The target is a cupin domain-containing protein from Agarivorans. Its site combines an exposed strand with neighboring hydrophobic and histidine side chains.

Target sequence: MASKPKSRLYNDQEFHDGDAPLYSGDGYSFKQAQAMATVVYQPAHLNPQAPAGMAGQGRLDGTWIYSEEPDKAEGILASGIELVMDSSLEANGSIGLHEHSHTEELYYLLSGELIITVIEGEQQQTQQLKVGDSHCIHPGQSHFVQAGSTGARFIVVAATVNN

Starting minibinder, 89 residues: MSERKTIEIEMRPVITKDGDDEVTETDLDVVRINGEKLSLRELRYLRNGEVVEAEYSDLDPDGNAQPISDEELAFLKKVLRIVERMNSL

A model of the two together, with the target as the first chain:
């Protein structure tokens, strides 16, 4: 099986350090943290069209473990996975309400607290997540994600849903 | 000590609607990994929910639009793609 080329975003010197040779190769089988970029969104996910209180606020630090473009011709990952991110949302920060059209997204909480509201049609559910809990959002749903008073650190995996 | 490389992105979208027409003006402040600060603008024109035109500018320190170089445009498109993925994931 031929080695897959790096993602365009992974190979972008601005966001990845391709000269960090702590492991062999191009990040295909192995990658060290120093080869990963952290993108800081400040404020986190701002949705000015969201209902009051759901626009998003605060700082989100997202360390990109893998970031693959949808519909790419080449990439490290053969699956529909688009993003694996180690995320930190500041105390009382939030990711603004937004709809998923073509992706599923999984959260796995590592520290702190998340309060997540899911909206689908006229249905709305809000759940508090504790360390070790998970959340999944599916195409056709929207979610609003809030960190508790000590913030939250969580892993995000997002994947394109083909059909 | 090895610190992780960080890029900071601040976005300020302003949406103006006129009937079925919409203009989204998004100003971006980016702090690159080397500490360089850039201020950039996307103007996106929509009609009936479809993007019909987009314009891109460099911003001077006073916030006035200036012509954008090909290199800055390529960088801006990478940043917008990063944000678009976050907003659509």
């Amino acid at each position: 099986m031929a080695s897959k080329p790096k993602s365009r975003l992974y190979n972008d010197q601005e966001f990845h350090d391709g000269d960090a040779p702590l492991y062999s190769g191009d990040g295909y089988s192995f990658k060290q943290a120093q080869a990963m970029a952290t993108v800081v969104y400040q404020p986190a996910h701002l949705n000015p069209q969201a209902p009051a209180g759901m626009a998003g606020q605060g700082r989100l630090d997202g360390t990109w473990i893998y970031s693959e473009e949808p519909d790419k011709a080449e990439g490290i990952l053969a699956s529909g996975i688009e993003l694996v991110m180690d995320s930190s949302l500041e105390a009382n920060g939030s990711i603004g309400l937004h709809e998923h059209s073509h992706t599923e997204e999984l959260y796995y909480l590592l520290s702190g607290e998340l309060i997540i509201t899911v909206i689908e049609g006229e249905q709305q559910q809000t759940q508090q997540l504790k360390v070790g809990d998970s959340h999944c959002i599916h195409p056709g749903q929207s979610h609003f994600v809030q960190a508790g008073s000590t913030g939250a650190r969580f892993i995000v995996v997002a994947a394109t849903v083909n059909n | 000590m090895s610190e992780r490389k960080t890029i900071e992105i601040e976005m300020r979208p302003v949406i103006t609607k006129d009937g079925d027409d919409e203009v989204t003006e998004t100003d971006l402040d980016v702090v690159r990994i080397n500490g360089e600060k850039l201020s950039l603008r996307e103007l996106r024109y929509l009609r009936n929910g479809e993007v019909v035109e987009a314009e891109y500018s460099d911003l001077d320190p006073d916030g006035n639009a200036q012509p954008i170089s090909d290199e800055e445009l390529a960088f801006l498109k990478k940043v917008l793609r990063i944000v678009e993925r976050m907003n659509s994931l």

The binder's first strand pairs with target Thr38 through Gln42, while its helix lies against target Tyr41 and Trp64. All structures and binding effects here are computed predictions, not measurements. Each mutant modifies the parent sequence, the best binder so far.

## Mutant 1

Problem: How does S2P with I33P compare with the parent sequence in affinity?

Solution: It is predicted to outperform it, and both substitutions carry forward. Binder Pro33 loses a backbone hydrogen bond to target Glu14 but rests against Glu14 and Phe15. Binder position 2 still just grazes target Gln34. Either proline may help by stiffening its loop.

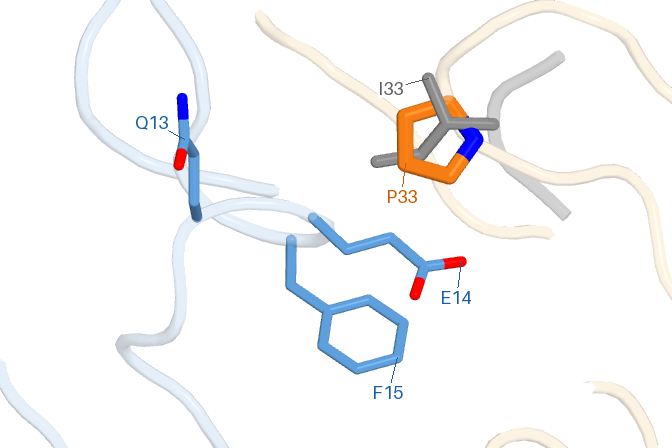
I33P near target Glu14 and Phe15, with the old side chain gray, the new orange and target residues blue. Each close-up shows one of several predicted models, with close polar atoms joined by dashes; the text goes by what most predictions agree on, which may be fewer bonds.

## Mutant 2

Problem: What do E3D and K78R do to affinity?

Solution: Predicted affinity holds steady, so the parent sequence stays. In the binder's helix, Arg78 keeps the salt bridge to target Asp12 and trades contact with Leu9 for another bridge to Glu14, perhaps an even exchange. Binder Asp3 only brushes target Gln34.

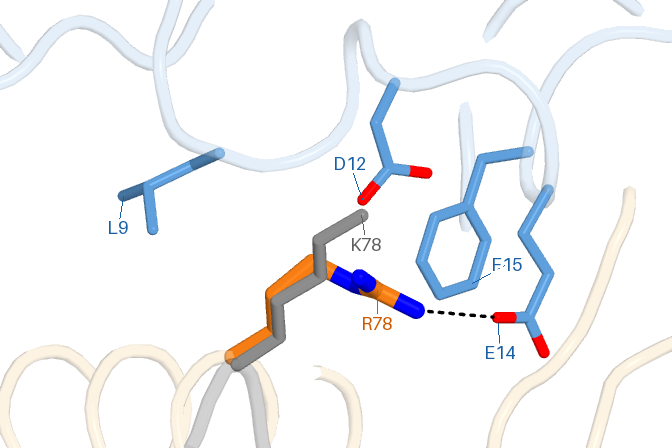
K78R near target Leu9, Asp12 and Glu14.

## Mutant 3

Problem: Does R32H with V83E retain less affinity than the parent sequence?

Solution: Yes, far less is predicted, with no reliable binding arrangement. Binder Arg32 had bridged to target Glu14, and binder Val83 had touched target Tyr41. Burying a charge against that ring may be costly.

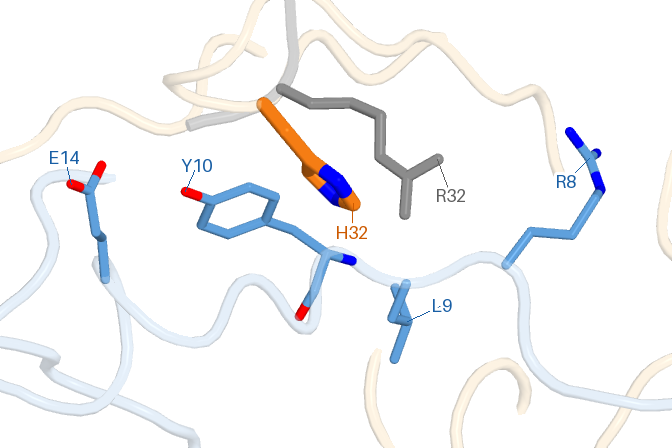
R32H near target Leu9, Tyr10 and Glu14.

## Mutant 4

Problem: How does E8K with R32G compare with the parent sequence?

Solution: It matches closely in predicted affinity and is not kept. Binder Lys8 maintains contact with target Val40, while binder Gly32 gives up the salt bridge. The binder shifts, bringing its Phe75 against target Leu9 and Tyr10, which may compensate.

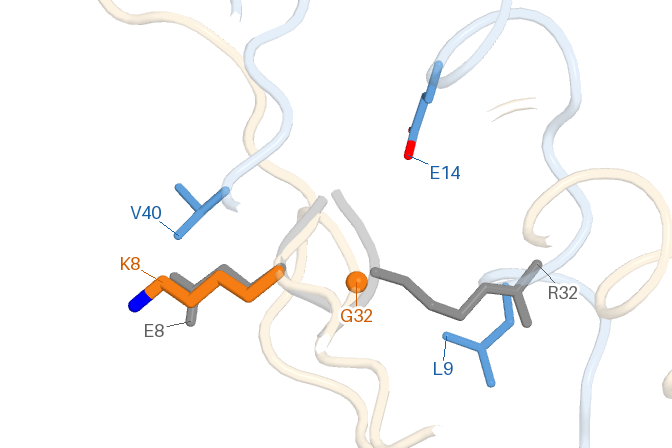
E8K and R32G with target Leu9, Glu14 and Val40.

## Mutant 5

Problem: What do F75L and R85L do to affinity?

Solution: They sharply lower predicted affinity, leaving the binder's placement uncertain. In the parent helix, Phe75 touches target Glu14, and Arg85 touches target Trp64 and Leu83. Two smaller leucines may fill those spaces poorly.

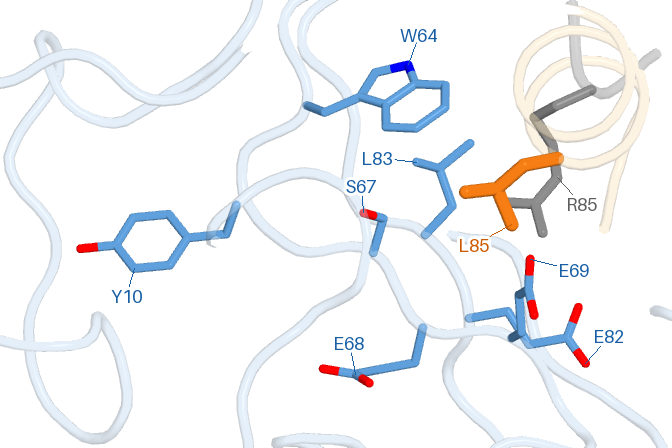
R85L near target Trp64, Glu82 and Leu83.

## Mutant 6

Problem: Does E8L with P33W retain less affinity?

Solution: Yes, far less is predicted, and no convincing complex emerges. Binder Glu8 had touched target Val40. Bulky tryptophan may not fit where binder Pro33 met target Glu14 and Phe15, though neither substitution is isolated.

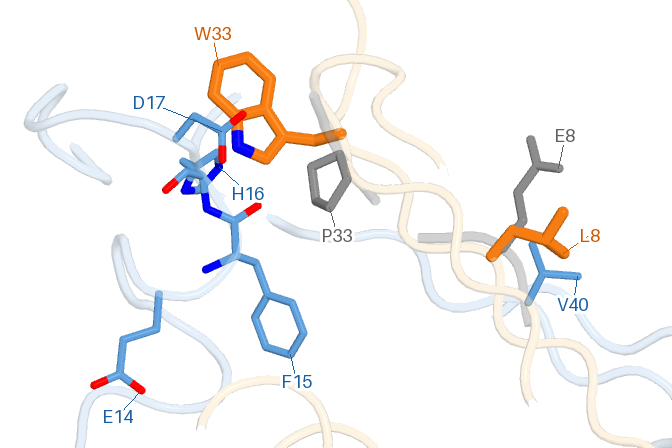
P33W and E8L with target Glu14, Phe15 and Val40.

## Mutant 7

Problem: How does E8D with I9A compare with the parent sequence?

Solution: It falls far short in predicted affinity and cannot be placed reliably. Binder Ile9 had paired its backbone with target Val40 and Gln42 and leaned on Tyr41. Both replacements are shorter and less suited to strands, possibly weakening that pairing.

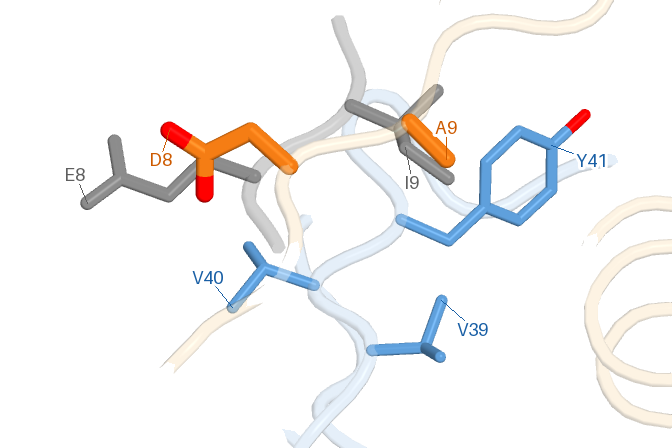
I9A and E8D near target Val39, Val40 and Tyr41.

## Mutant 8

Problem: What do K5R and P33V do to affinity?

Solution: They lower predicted affinity. Binder Arg5 adds hydrogen bonds to the target backbone at Asp17, Gln34 and Ala35. However, binder Val33 loses target Phe15 and scarcely reaches Glu14, which may outweigh those gains.

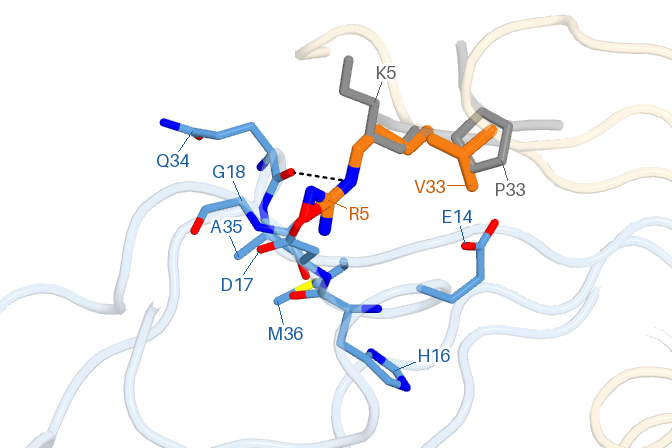
K5R and P33V with target Glu14, Asp17, Gln34 and Ala35.

## Mutant 9

Problem: Does R85L with S88T retain less affinity?

Solution: Yes, it is predicted to retain less. Binder Leu85 keeps target Trp64 but loses Leu83, and binder Thr88 loses a backbone hydrogen bond to target His98. The helix end may sit less securely.

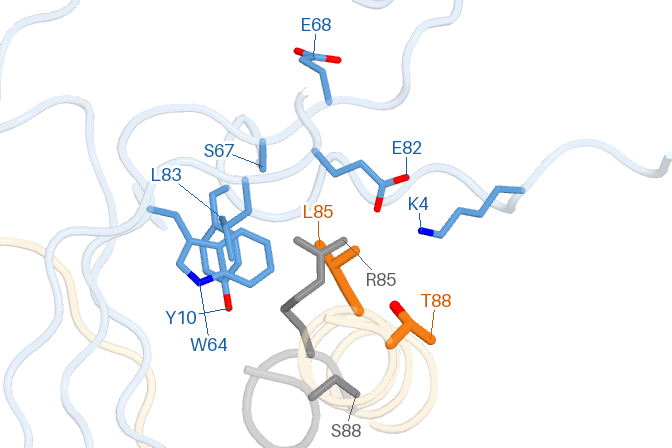
R85L and S88T with target Trp64, Glu82 and Leu83.

## Mutant 10

Problem: How does K5R with R85Q compare with the parent sequence?

Solution: It is predicted to outperform it by far, and both substitutions carry forward. Binder Gln85 hydrogen-bonds to target Trp64 while still touching Leu83. Binder Arg5 keeps its backbone pairing with target Thr38 and bonds to Ala35's backbone. Glutamine's neutral amide plausibly suits its spot, but the credit cannot be divided.

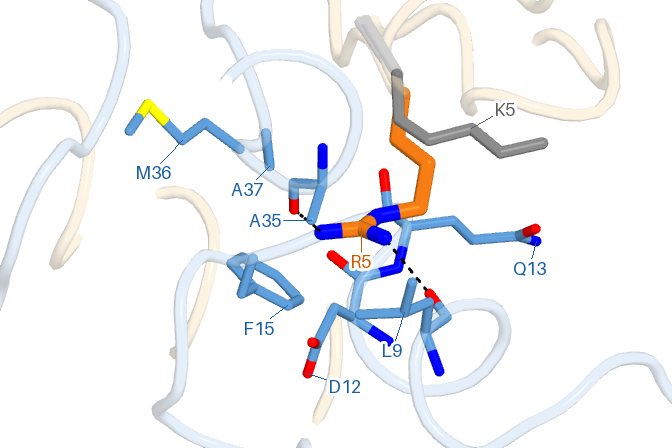
K5R near target Phe15, Ala35 and Met36.

## Mutant 11

Problem: What do E8F and K78F do to affinity?

Solution: Predicted affinity drops steeply, with no dependable placement. Binder Glu8 had touched target Val40, and binder Lys78 has no consistent partner in this parent sequence. The contacts do not explain the drop.

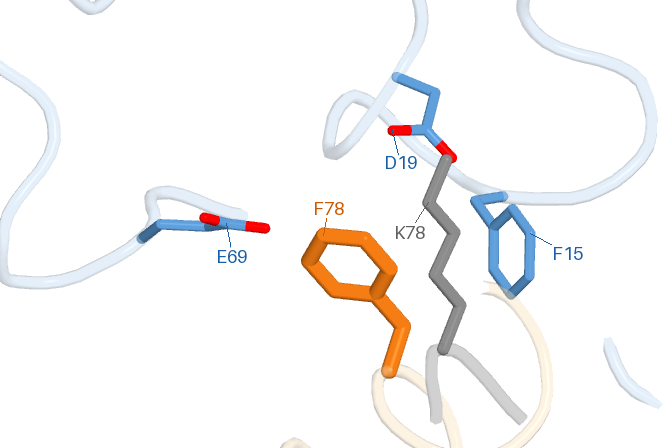
K78F overlaid on the parent's pose, near target Phe15, Asp19 and Glu69.

## Mutant 12

Problem: Does M86N with L89E retain less affinity?

Solution: Yes, far less is predicted. Binder Met86 had nestled among target Val39, Tyr41, Leu60 and Met85, and binder Leu89 against target Met85 and Ile95. Neither polar replacement holds a contact and the binder shifts, suggesting this patch needs hydrophobic partners.

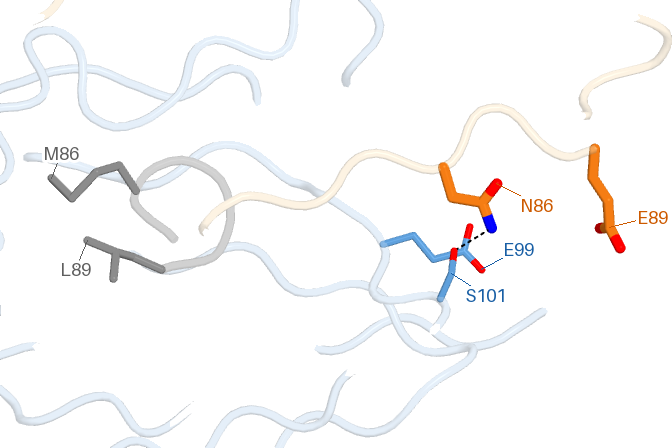
L89E and M86N near target Glu99 and Ser101, with the parent overlaid on the mutant's pose.

## Mutant 13

Problem: How does R32Y with L89Y compare with the parent sequence?

Solution: It falls far short in predicted affinity. The binder moves, and its Tyr32 touches target Leu9 instead of bridging to Glu14. Binder Tyr89 loses leucine's packing and backbone hydrogen bonds to target Tyr107 and His143, perhaps because the ring is too large.

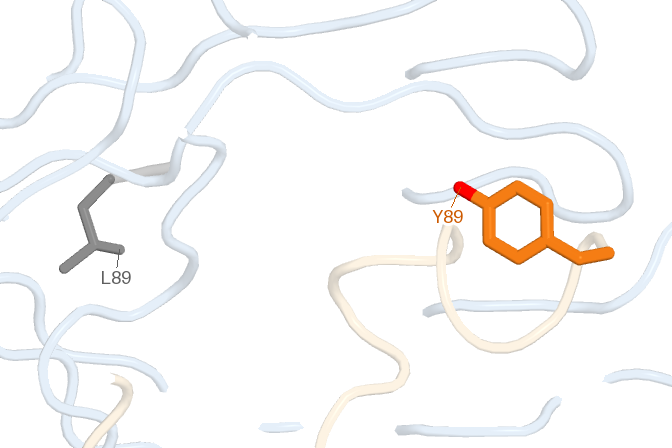
L89Y, with the parent overlaid on the mutant's pose.

## Mutant 14

Problem: What do I7V and N87H do to affinity?

Solution: They greatly lower predicted affinity, leaving the complex uncertain. Binder Ile7 had rested on target Val39, and binder Asn87 had hydrogen-bonded to target Tyr41 and His98. Trimming one and enlarging the other may disturb both strand and helix.

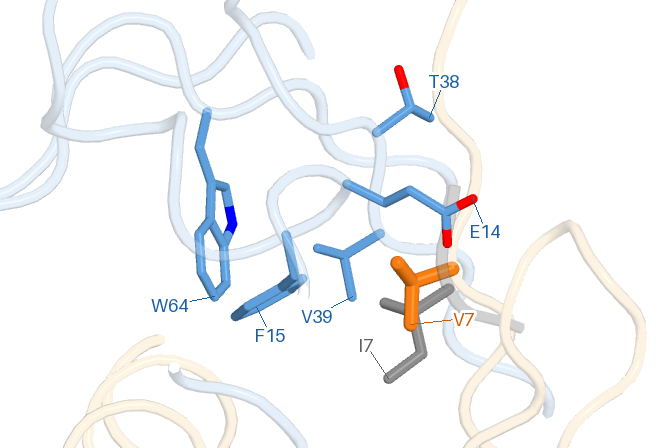
I7V near target Phe15, Val39 and Trp64.

## Mutant 15

Problem: Does E8F with P13Q retain less affinity?

Solution: No, it is predicted to hold more, and both substitutions are kept. Binder Phe8 lies on target Val40, binder Gln13 grazes target Leu46 instead of His45, and binder residues 4 through 6 gain contacts with target Thr38. The ring may suit valine, or removing proline may relax the strand. Since E8F is tolerated here, K78F becomes the likelier problem in mutant 11.

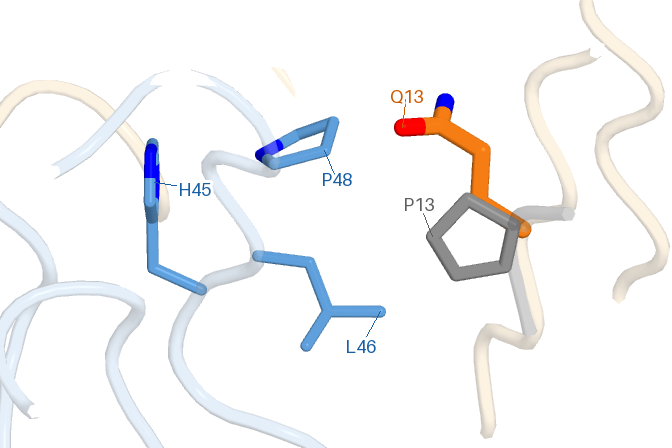
P13Q near target His45, Leu46 and Pro48.

## What the target wants

Mutant 15 is the overall best, with far better predicted binding than the start. It carries S2P, K5R, E8F, P13Q, I33P and R85Q.

Final sequence: MPERRTIFIEMRQVITKDGDDEVTETDLDVVRPNGEKLSLRELRYLRNGEVVEAEYSDLDPDGNAQPISDEELAFLKKVLRIVEQMNSL

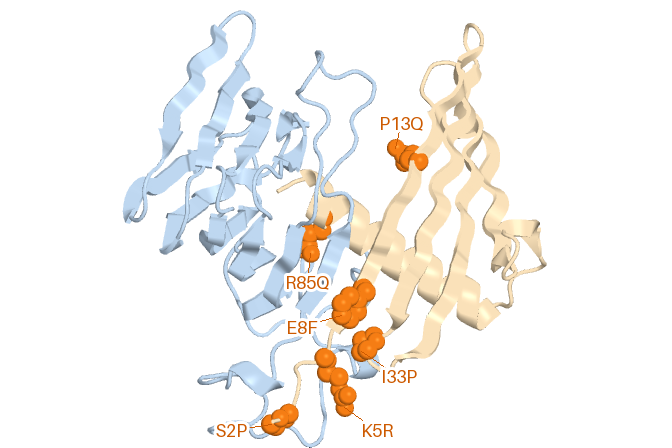
The final complex, with the target pale blue, the binder pale orange and substituted side chains as orange spheres.

The predictions favor a binder strand paired with target Thr38, Val40 and Gln42, with isoleucine-sized hydrophobic side chains at binder positions 7 and 9. Binder position 8 is more permissive, accepting glutamate, lysine or phenylalanine. Beside target Glu14, the favored binder has a compact Pro33 and a positively charged Arg32, although that salt bridge appears replaceable.

Toward the binder's end, the predictions favor hydrophobic Val83, Met86 and Leu89, with the amides Gln85 and Asn87 hydrogen-bonding to target Trp64 and Tyr41. They disfavor shrinking the strand's isoleucines, putting polar residues at those hydrophobic positions, and adding large rings at binder positions 33, 78 or 89. Because substitutions come in pairs, each single-position preference remains an inference.